Researcher: The target is a Leptospira protein annotated as a predicted sensory transduction regulator, possibly just one domain of it. The binder is a nanobody, numbered sequentially rather than by an antibody scheme.

Target: MKDILIVEDNAIVAIHLRMFLEINGYKVVGKFAKGLEAISFIESRIPDLILMDIMLDDEINGIDIVRMIRAFTQVPVIFMSALTDQETFDQLEKLSNIKLAKKPFVEDTLLQMIQSVTNS

Starting nanobody: DVQLQESGGGLVQAGGSLRLSCAASGSILDFIYIGWWRQAPGKEREFVARIIRGGSISLADSVKGRFTISIDSAENTLALQMNRLKPEDTAVYYCFAFDDGPYWGQGTQVTVSS

Structure prediction before any mutation:
């Protein structure tokens, strides 16, 4: 069973993702609205996958969190965003072991993406 | 770019104390994240303590109550006060910081004899 961390500040989206993942045989080991809470979790435990909202209501965004944790882990990250401008694509291009999922999610597409990064 | 240099490591008997210092080439208060990680022989690097900009402090459970992390803004250094040291605290201690990218120091050896 693969352990998944969710970082998403919209409570309705976070609950939906948790239910979707659990129905599909994944374990949600954490669900956080704030990036600093996610950092504290990752400091003590590396999950098998992180679902990371790019836009967080926090001092640092999801991309910055991943830039920081790449100093000590290559855990796969799927970024979640409704908006994908060129600056965002340029930042993502510099990061390793990431995928981008556009909101709103197509469940089958998201599941395939999750499977592709958790089976390595 | 940013350079981090640790000092204060050494050999100490169990129950003793050491104070590590990390000097930064840029202003230490500008980092989003600054802290200490350690690596024992044959083990993965593990979290020890950090300060987030805004003052939030976190310590690993294994060191809570024994270690204290602080910034000395006058000296532009990060400090780790290590009290009641145990043999399992033996490791290379690395200063780590993040602002526009991650930065690691070279490490300082701490050896705790029984």
């Amino acid at each position: 069973m693969k352990d998944i961390l969710i970082v998403e500040d919209n409570a309705i989206v976070a609950i939906h993702l948790r239910m979707f993942l659990e129905i599909n045989g994944y374990k949600v080991v954490g669900k956080f609205a704030k990036g600093l809470e996610a950092i504290s979790f990752i400091e003590s435990r590396i999950p098998d996958l992180i679902l990371m909202d790019i836009m967080l209501d926090d001092e640092i965004n999801g991309i910055d969190i991943v830039r920081m944790i790449r100093a000590f882990t290559q855990v796969p990250v799927i970024f979640m965003s409704a908006l994908t401008d060129q600056e965002t694509f340029d930042q993502l291009e510099k990061l390793s072991n990431i995928k981008l999922a556009k909101k709103p999610f197509v469940e089958d597409t998201l599941l395939q993406m999750i499977q592709s990064v958790t089976n390595s | 770019d940013v350079q981090l240099q640790e000092s204060g490591g050494g050999l100490v008997q169990a129950g003793g104390s050491l104070r590590l210092s990390c000097a930064a080439s840029g202003s230490i208060l500008d980092f989003i994240y600054i802290g200490w990680w350690r690596q024992a022989p044959g083990k993965e690097r593990e979290f020890v303590a950090r300060i987030i900009r805004g003052g939030s402090i976190s310590l690993a459970d294994s060191v809570k109550g024994r270690f204290t992390i602080s910034i000395d803004s006058a000296e532009n250094t990060l400090a780790l006060q290590m009290n009641r040291l145990k043999p399992e605290d033996t490791a290379v201690y690395y200063c780590f910081a993040f602002d526009d990218g991650p930065y690691w120091g070279q490490g300082t050896q701490v050896t705790v004899s029984s």

What does the site look like?

Modeller: It is mostly helical. The target's L36, I39, M68, A71 and F72 offer hydrophobic surface, with polar S40, E43 and R67 alongside and a loop supplying E59 and I60. The nanobody meets it with all three CDRs and some framework residues. Every structure and binding change here comes from computation, not measurement.

Researcher: What does Y33S+G101Y do, in CDR1 and CDR3?

Modeller: This mutant is a far poorer predicted binder, with no reliable placement. Y33 lies against the target's I39, E43 and M68 and hydrogen-bonds to E43, while G101 only grazes its R67. Losing the ring and adding bulk could each be responsible.

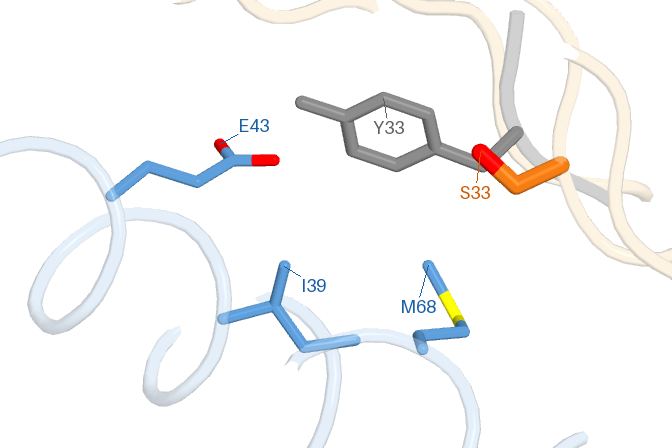
Y33S beside target I39, E43 and M68, with the old side chain gray, the new one orange and target residues blue. These views use one predicted model apiece and draw its polar contacts as dashes; some don't hold up in repeat predictions, and the text doesn't count them.

Researcher: And D100R, reversing a charge in CDR3?

Modeller: Predicted binding is essentially unchanged, so the baseline stays. D100 has a backbone hydrogen bond with the target's R67, whereas arginine only brushes that residue. Neither the bond nor the negative charge seems essential.

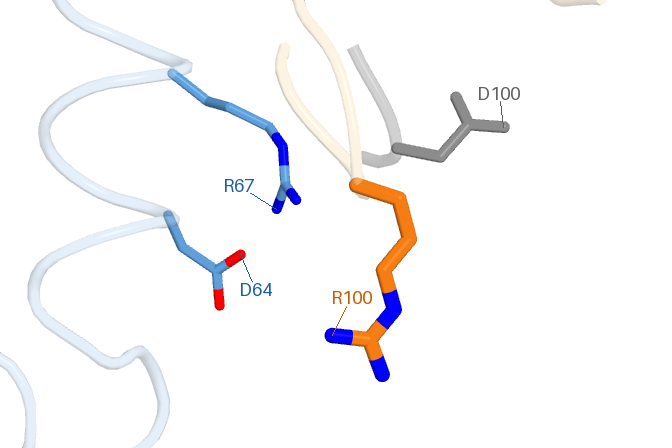
D100R near target D64 and R67.

Researcher: What about a larger ring, Y33W?

Modeller: The modelled interaction gets much weaker, and the complex becomes uncertain. Tryptophan is aromatic but lacks tyrosine's hydroxyl, and it may not fit the space between the target's I39, E43 and M68.

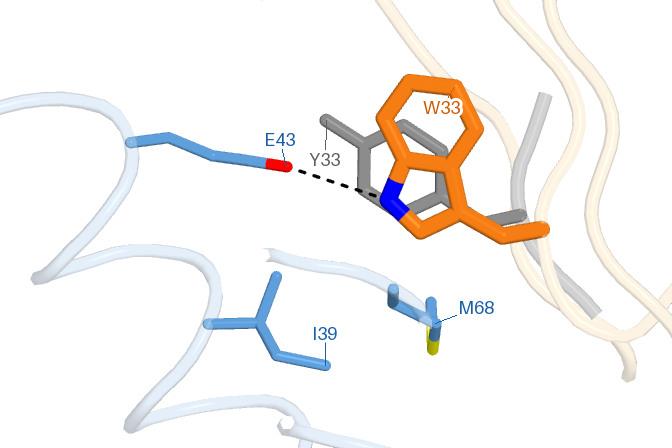
Y33W beside target I39, E43 and M68.

Researcher: How does R53N+D100G, in CDR2 and CDR3, compare?

Modeller: It is a poorer predicted binder. R53's salt bridge to the target's E59 becomes a hydrogen bond, while glycine keeps the backbone bond to its R67, and the binder's R50 gains packing against target E43. The lost charge pair is a plausible cause, though two things change together.

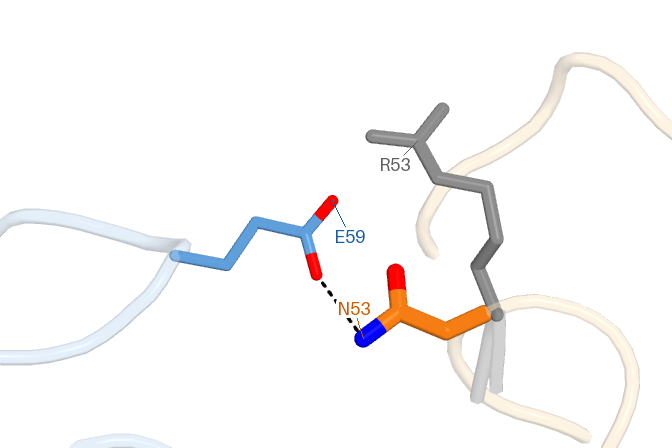
R53N beside target E59.

Researcher: What happens with S58R in CDR2?

Modeller: The modelled interaction gets stronger, and this becomes the baseline. Serine hardly reaches the target's E43. Arginine forms a salt bridge with it, rests against target S40, and hydrogen-bonds to the S40 backbone and to S44. Its length and charge appear well suited to this polar patch.

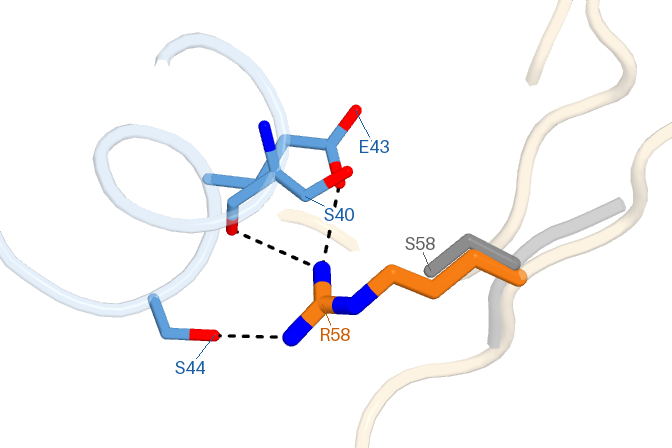
S58R with target S40, E43 and S44.

Researcher: Next is I52P+F98Y, in CDR2 and CDR3.

Modeller: Predicted binding falls sharply, and no trustworthy arrangement emerges. In the baseline, I52 covers the target's L36, and F98 sits against its D64, R67 and M68. Proline could distort CDR2, or the added hydroxyl could be hard to accommodate.

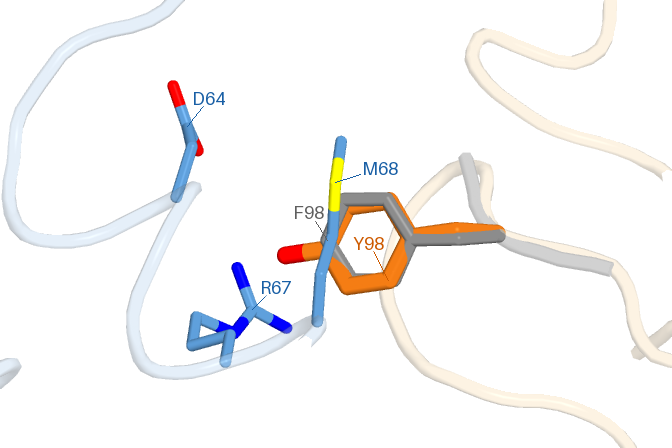
F98Y beside target D64, R67 and M68.

Researcher: And R50I, in CDR2?

Modeller: That is a much poorer predicted binder, without a dependable pose. R50 hydrogen-bonds to the target's S40 and forms a salt bridge with its E43. Isoleucine can do neither, and the binder's R58 apparently cannot compensate.

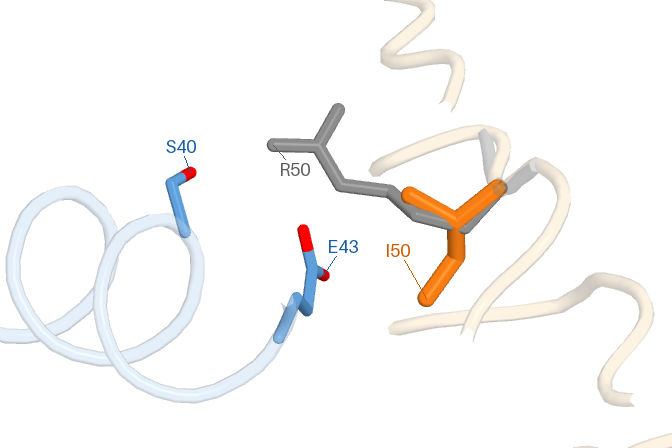
R50I laid onto the earlier design's pose, near target S40 and E43.

Researcher: What does an acidic residue do, with F98D?

Modeller: It greatly weakens the modelled interaction. Aspartate gains a salt bridge to the target's R67 and still touches M68, and the binder's I52 picks up target I60. But the binder's I32, R53 and D100 lose their contacts with target I60, E59 and R67, respectively. A new charge pair seems a poor exchange for a ring that may steady the whole interface.

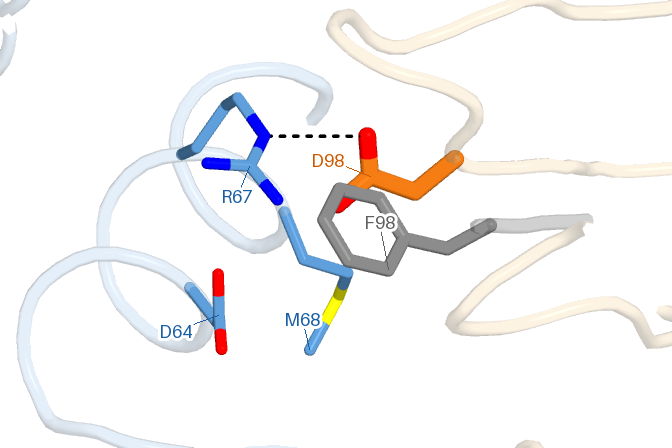
F98D with target D64, R67 and M68.

Researcher: How about I32L+F98W, in CDR1 and CDR3?

Modeller: The pair gives a poorer predicted binder. Leucine keeps the target's I60 and reaches M68, while tryptophan keeps R67 and M68 but loses D64. The binder's D100 gains a salt bridge to target R67, yet Y33 loses target I39 and F96 loses target M68. The new shapes may displace their neighbours, though I cannot single out either mutation.

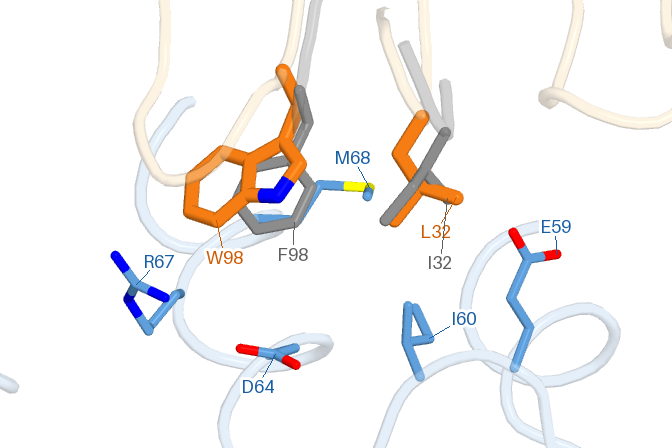
I32L+F98W among target E59, I60, D64, R67 and M68.

Researcher: And R58K, which keeps the charge?

Modeller: The modelled interaction gets weaker. Lysine retains the salt bridge to the target's E43 and hydrogen-bonds to S40 and S44. However, arginine's packing against S40 goes, as does the bond from the binder's R50 to S40. The flat guanidinium group probably provides a fit that charge alone does not.

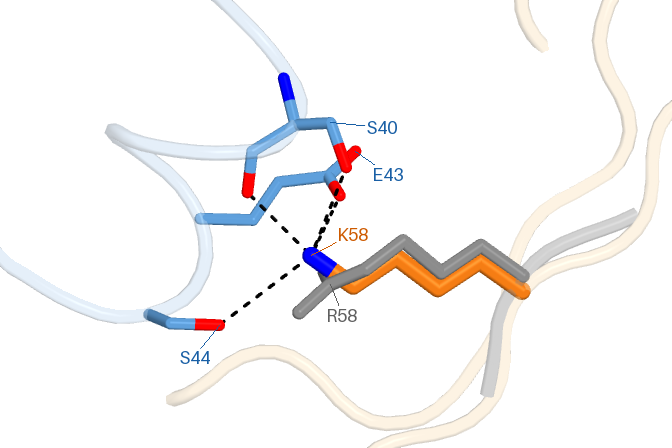
R58K with target S40, E43 and S44.

Researcher: What comes of Y33F+F98G?

Modeller: A far poorer predicted binder, whose position cannot be established. Phenylalanine lacks the hydroxyl for bonding to the target's E43, and glycine removes the ring lying against its D64, R67 and M68. This pair cannot tell us what the hydroxyl alone is worth.

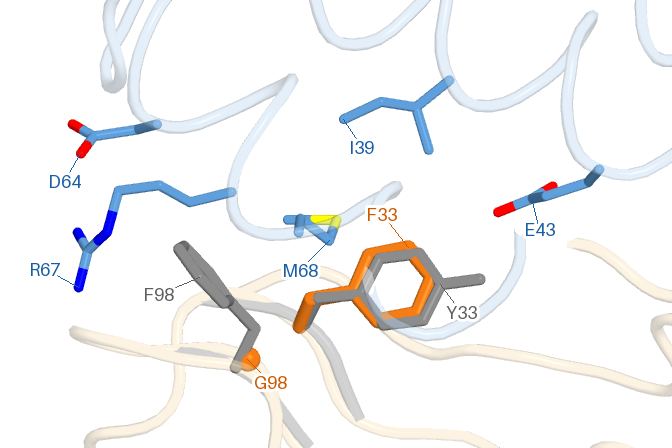
Y33F+F98G laid onto the earlier design's pose, near target I39, E43, D64, R67 and M68.

Researcher: And Y33V on its own?

Modeller: Predicted binding is much weaker, with no convincing complex. Valine is hydrophobic, but probably too short to span the target's I39 and M68, and its side chain cannot hydrogen-bond to E43.

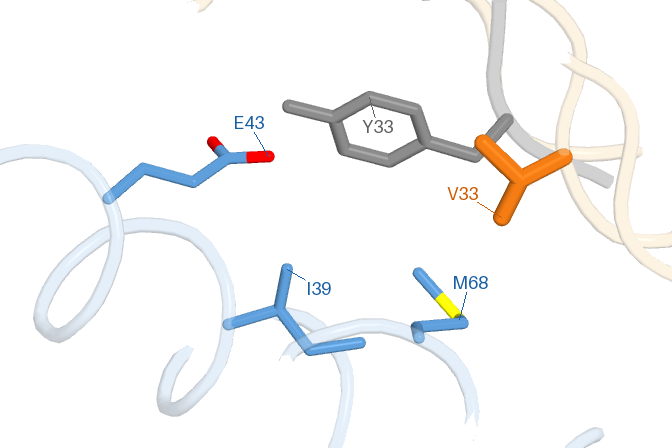
Y33V beside target I39, E43 and M68.

Researcher: What about I52D?

Modeller: The modelled interaction weakens severely, leaving the placement unresolved. Isoleucine gives the target's L36 a nonpolar partner. Aspartate would put a charge there, which is likely costly to shield from water.

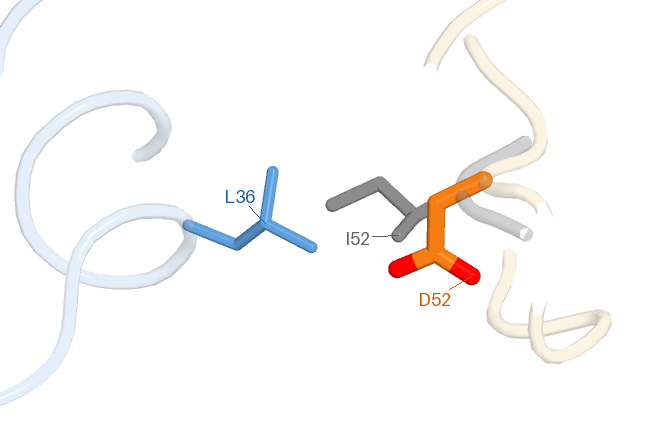
I52D beside target L36.

Researcher: How does P102N in CDR3 fare?

Modeller: It is a better predicted binder and is carried forward with S58R. Proline contacts only the target's A71. Asparagine keeps that contact, adds packing against M68 and hydrogen-bonds to the R67 backbone. Its amide can donate a hydrogen bond where proline cannot, which may explain the gain.

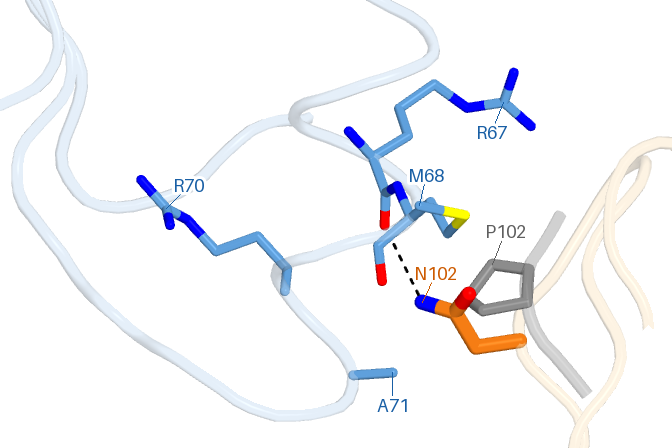
P102N with target R67, M68, R70 and A71.

Researcher: And D100P on that baseline?

Modeller: The modelled interaction stays about level, so D100 remains. Proline gives up the backbone bond to the target's R67 and only skims D64 and R67. The position seems to tolerate even a constrained backbone.

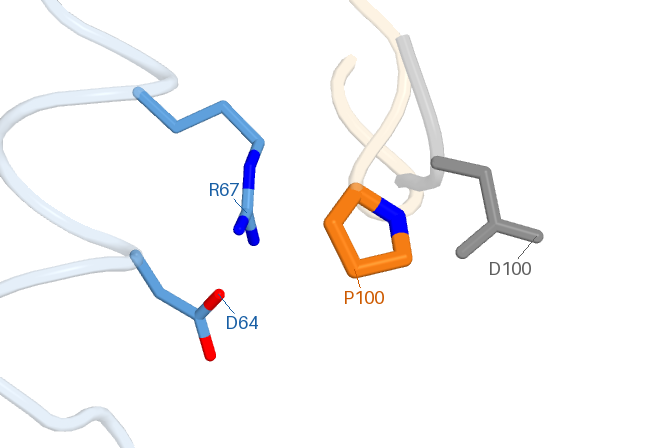
D100P near target D64 and R67.

Researcher: What does Y33I give?

Modeller: A much poorer predicted binder that cannot be placed reliably. Isoleucine is larger than valine but still offers neither a ring for the target's I39 and M68 nor a hydroxyl for its E43. Hydrophobicity alone appears insufficient.

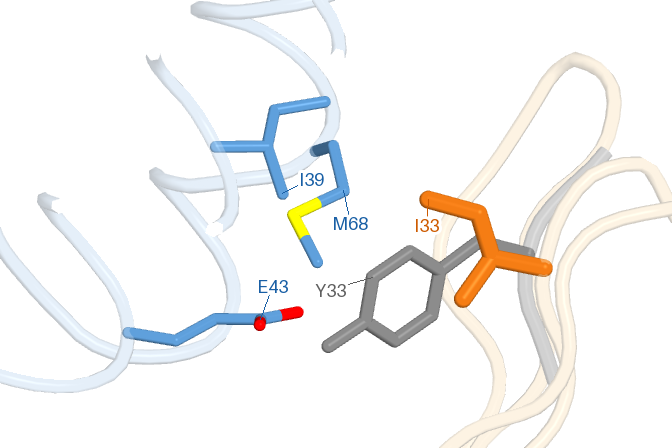
Y33I beside target I39, E43 and M68.

Researcher: What about F31L+I32F, both in CDR1?

Modeller: Together they strengthen the modelled interaction and become the baseline. Position 31 has no lasting target contact with either residue. I32 by now only grazes the target's I60, whereas phenylalanine settles against both I39 and I60. That extra hydrophobic coverage is the likelier explanation, but an indirect effect of F31L remains possible.

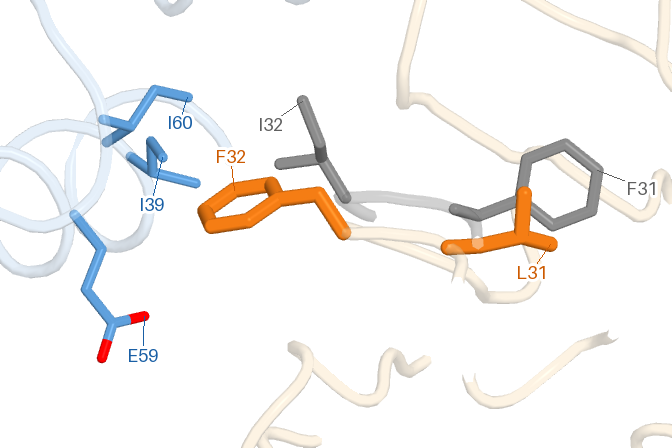
F31L+I32F near target I39, E59 and I60.

Researcher: And D100G alone?

Modeller: Predicted binding holds roughly steady, and the baseline is kept. Glycine loses the backbone bond and makes only glancing contact with the target's R67. This points towards R53N as the cost in the earlier pair, although the baseline has changed since.

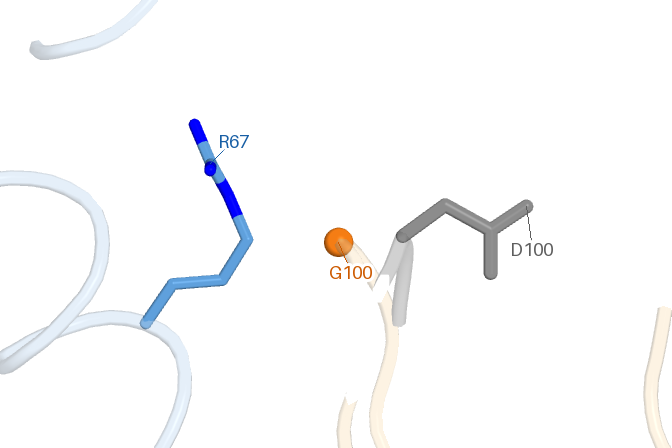
D100G near target R67.

Researcher: Which design comes out best overall?

Modeller: The one carrying F31L+I32F+S58R+P102N. It is a far better predicted binder than the starting nanobody, and its interface is modelled with confidence.

Final nanobody: DVQLQESGGGLVQAGGSLRLSCAASGSILDLFYIGWWRQAPGKEREFVARIIRGGSIRLADSVKGRFTISIDSAENTLALQMNRLKPEDTAVYYCFAFDDGNYWGQGTQVTVSS

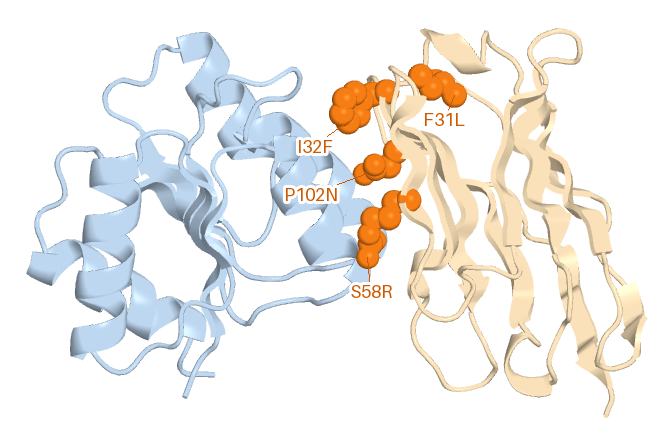
The final complex, with the target pale blue, the binder pale orange and side chains that differ from the start as orange spheres.

Researcher: So what does this target want from a binder?

Modeller: The predictions favor nonpolar cover for its hydrophobic surface, with well-fitted polar partners alongside. On the binder, that means tyrosine at 33, spanning target I39 and M68 while bonding to E43, and phenylalanine at 98 against target D64, R67 and M68. Position 52 suits isoleucine over target L36, and 32 probably benefits from a ring reaching target I39 and I60. The binder's W37, F96 and W104 cover the target's F72, M68 and A71, though no mutant tests them.

Around the target's S40, E43 and S44, the predictions favor arginine at binder positions 50 and 58. They also favor asparagine at 102, donating a hydrogen bond to the target's R67 backbone. Position 100 is permissive. They argue against replacing Y33 with an aliphatic residue or tryptophan, putting aspartate at 52 or 98, making 50 hydrophobic, or treating lysine as equivalent to arginine at 58.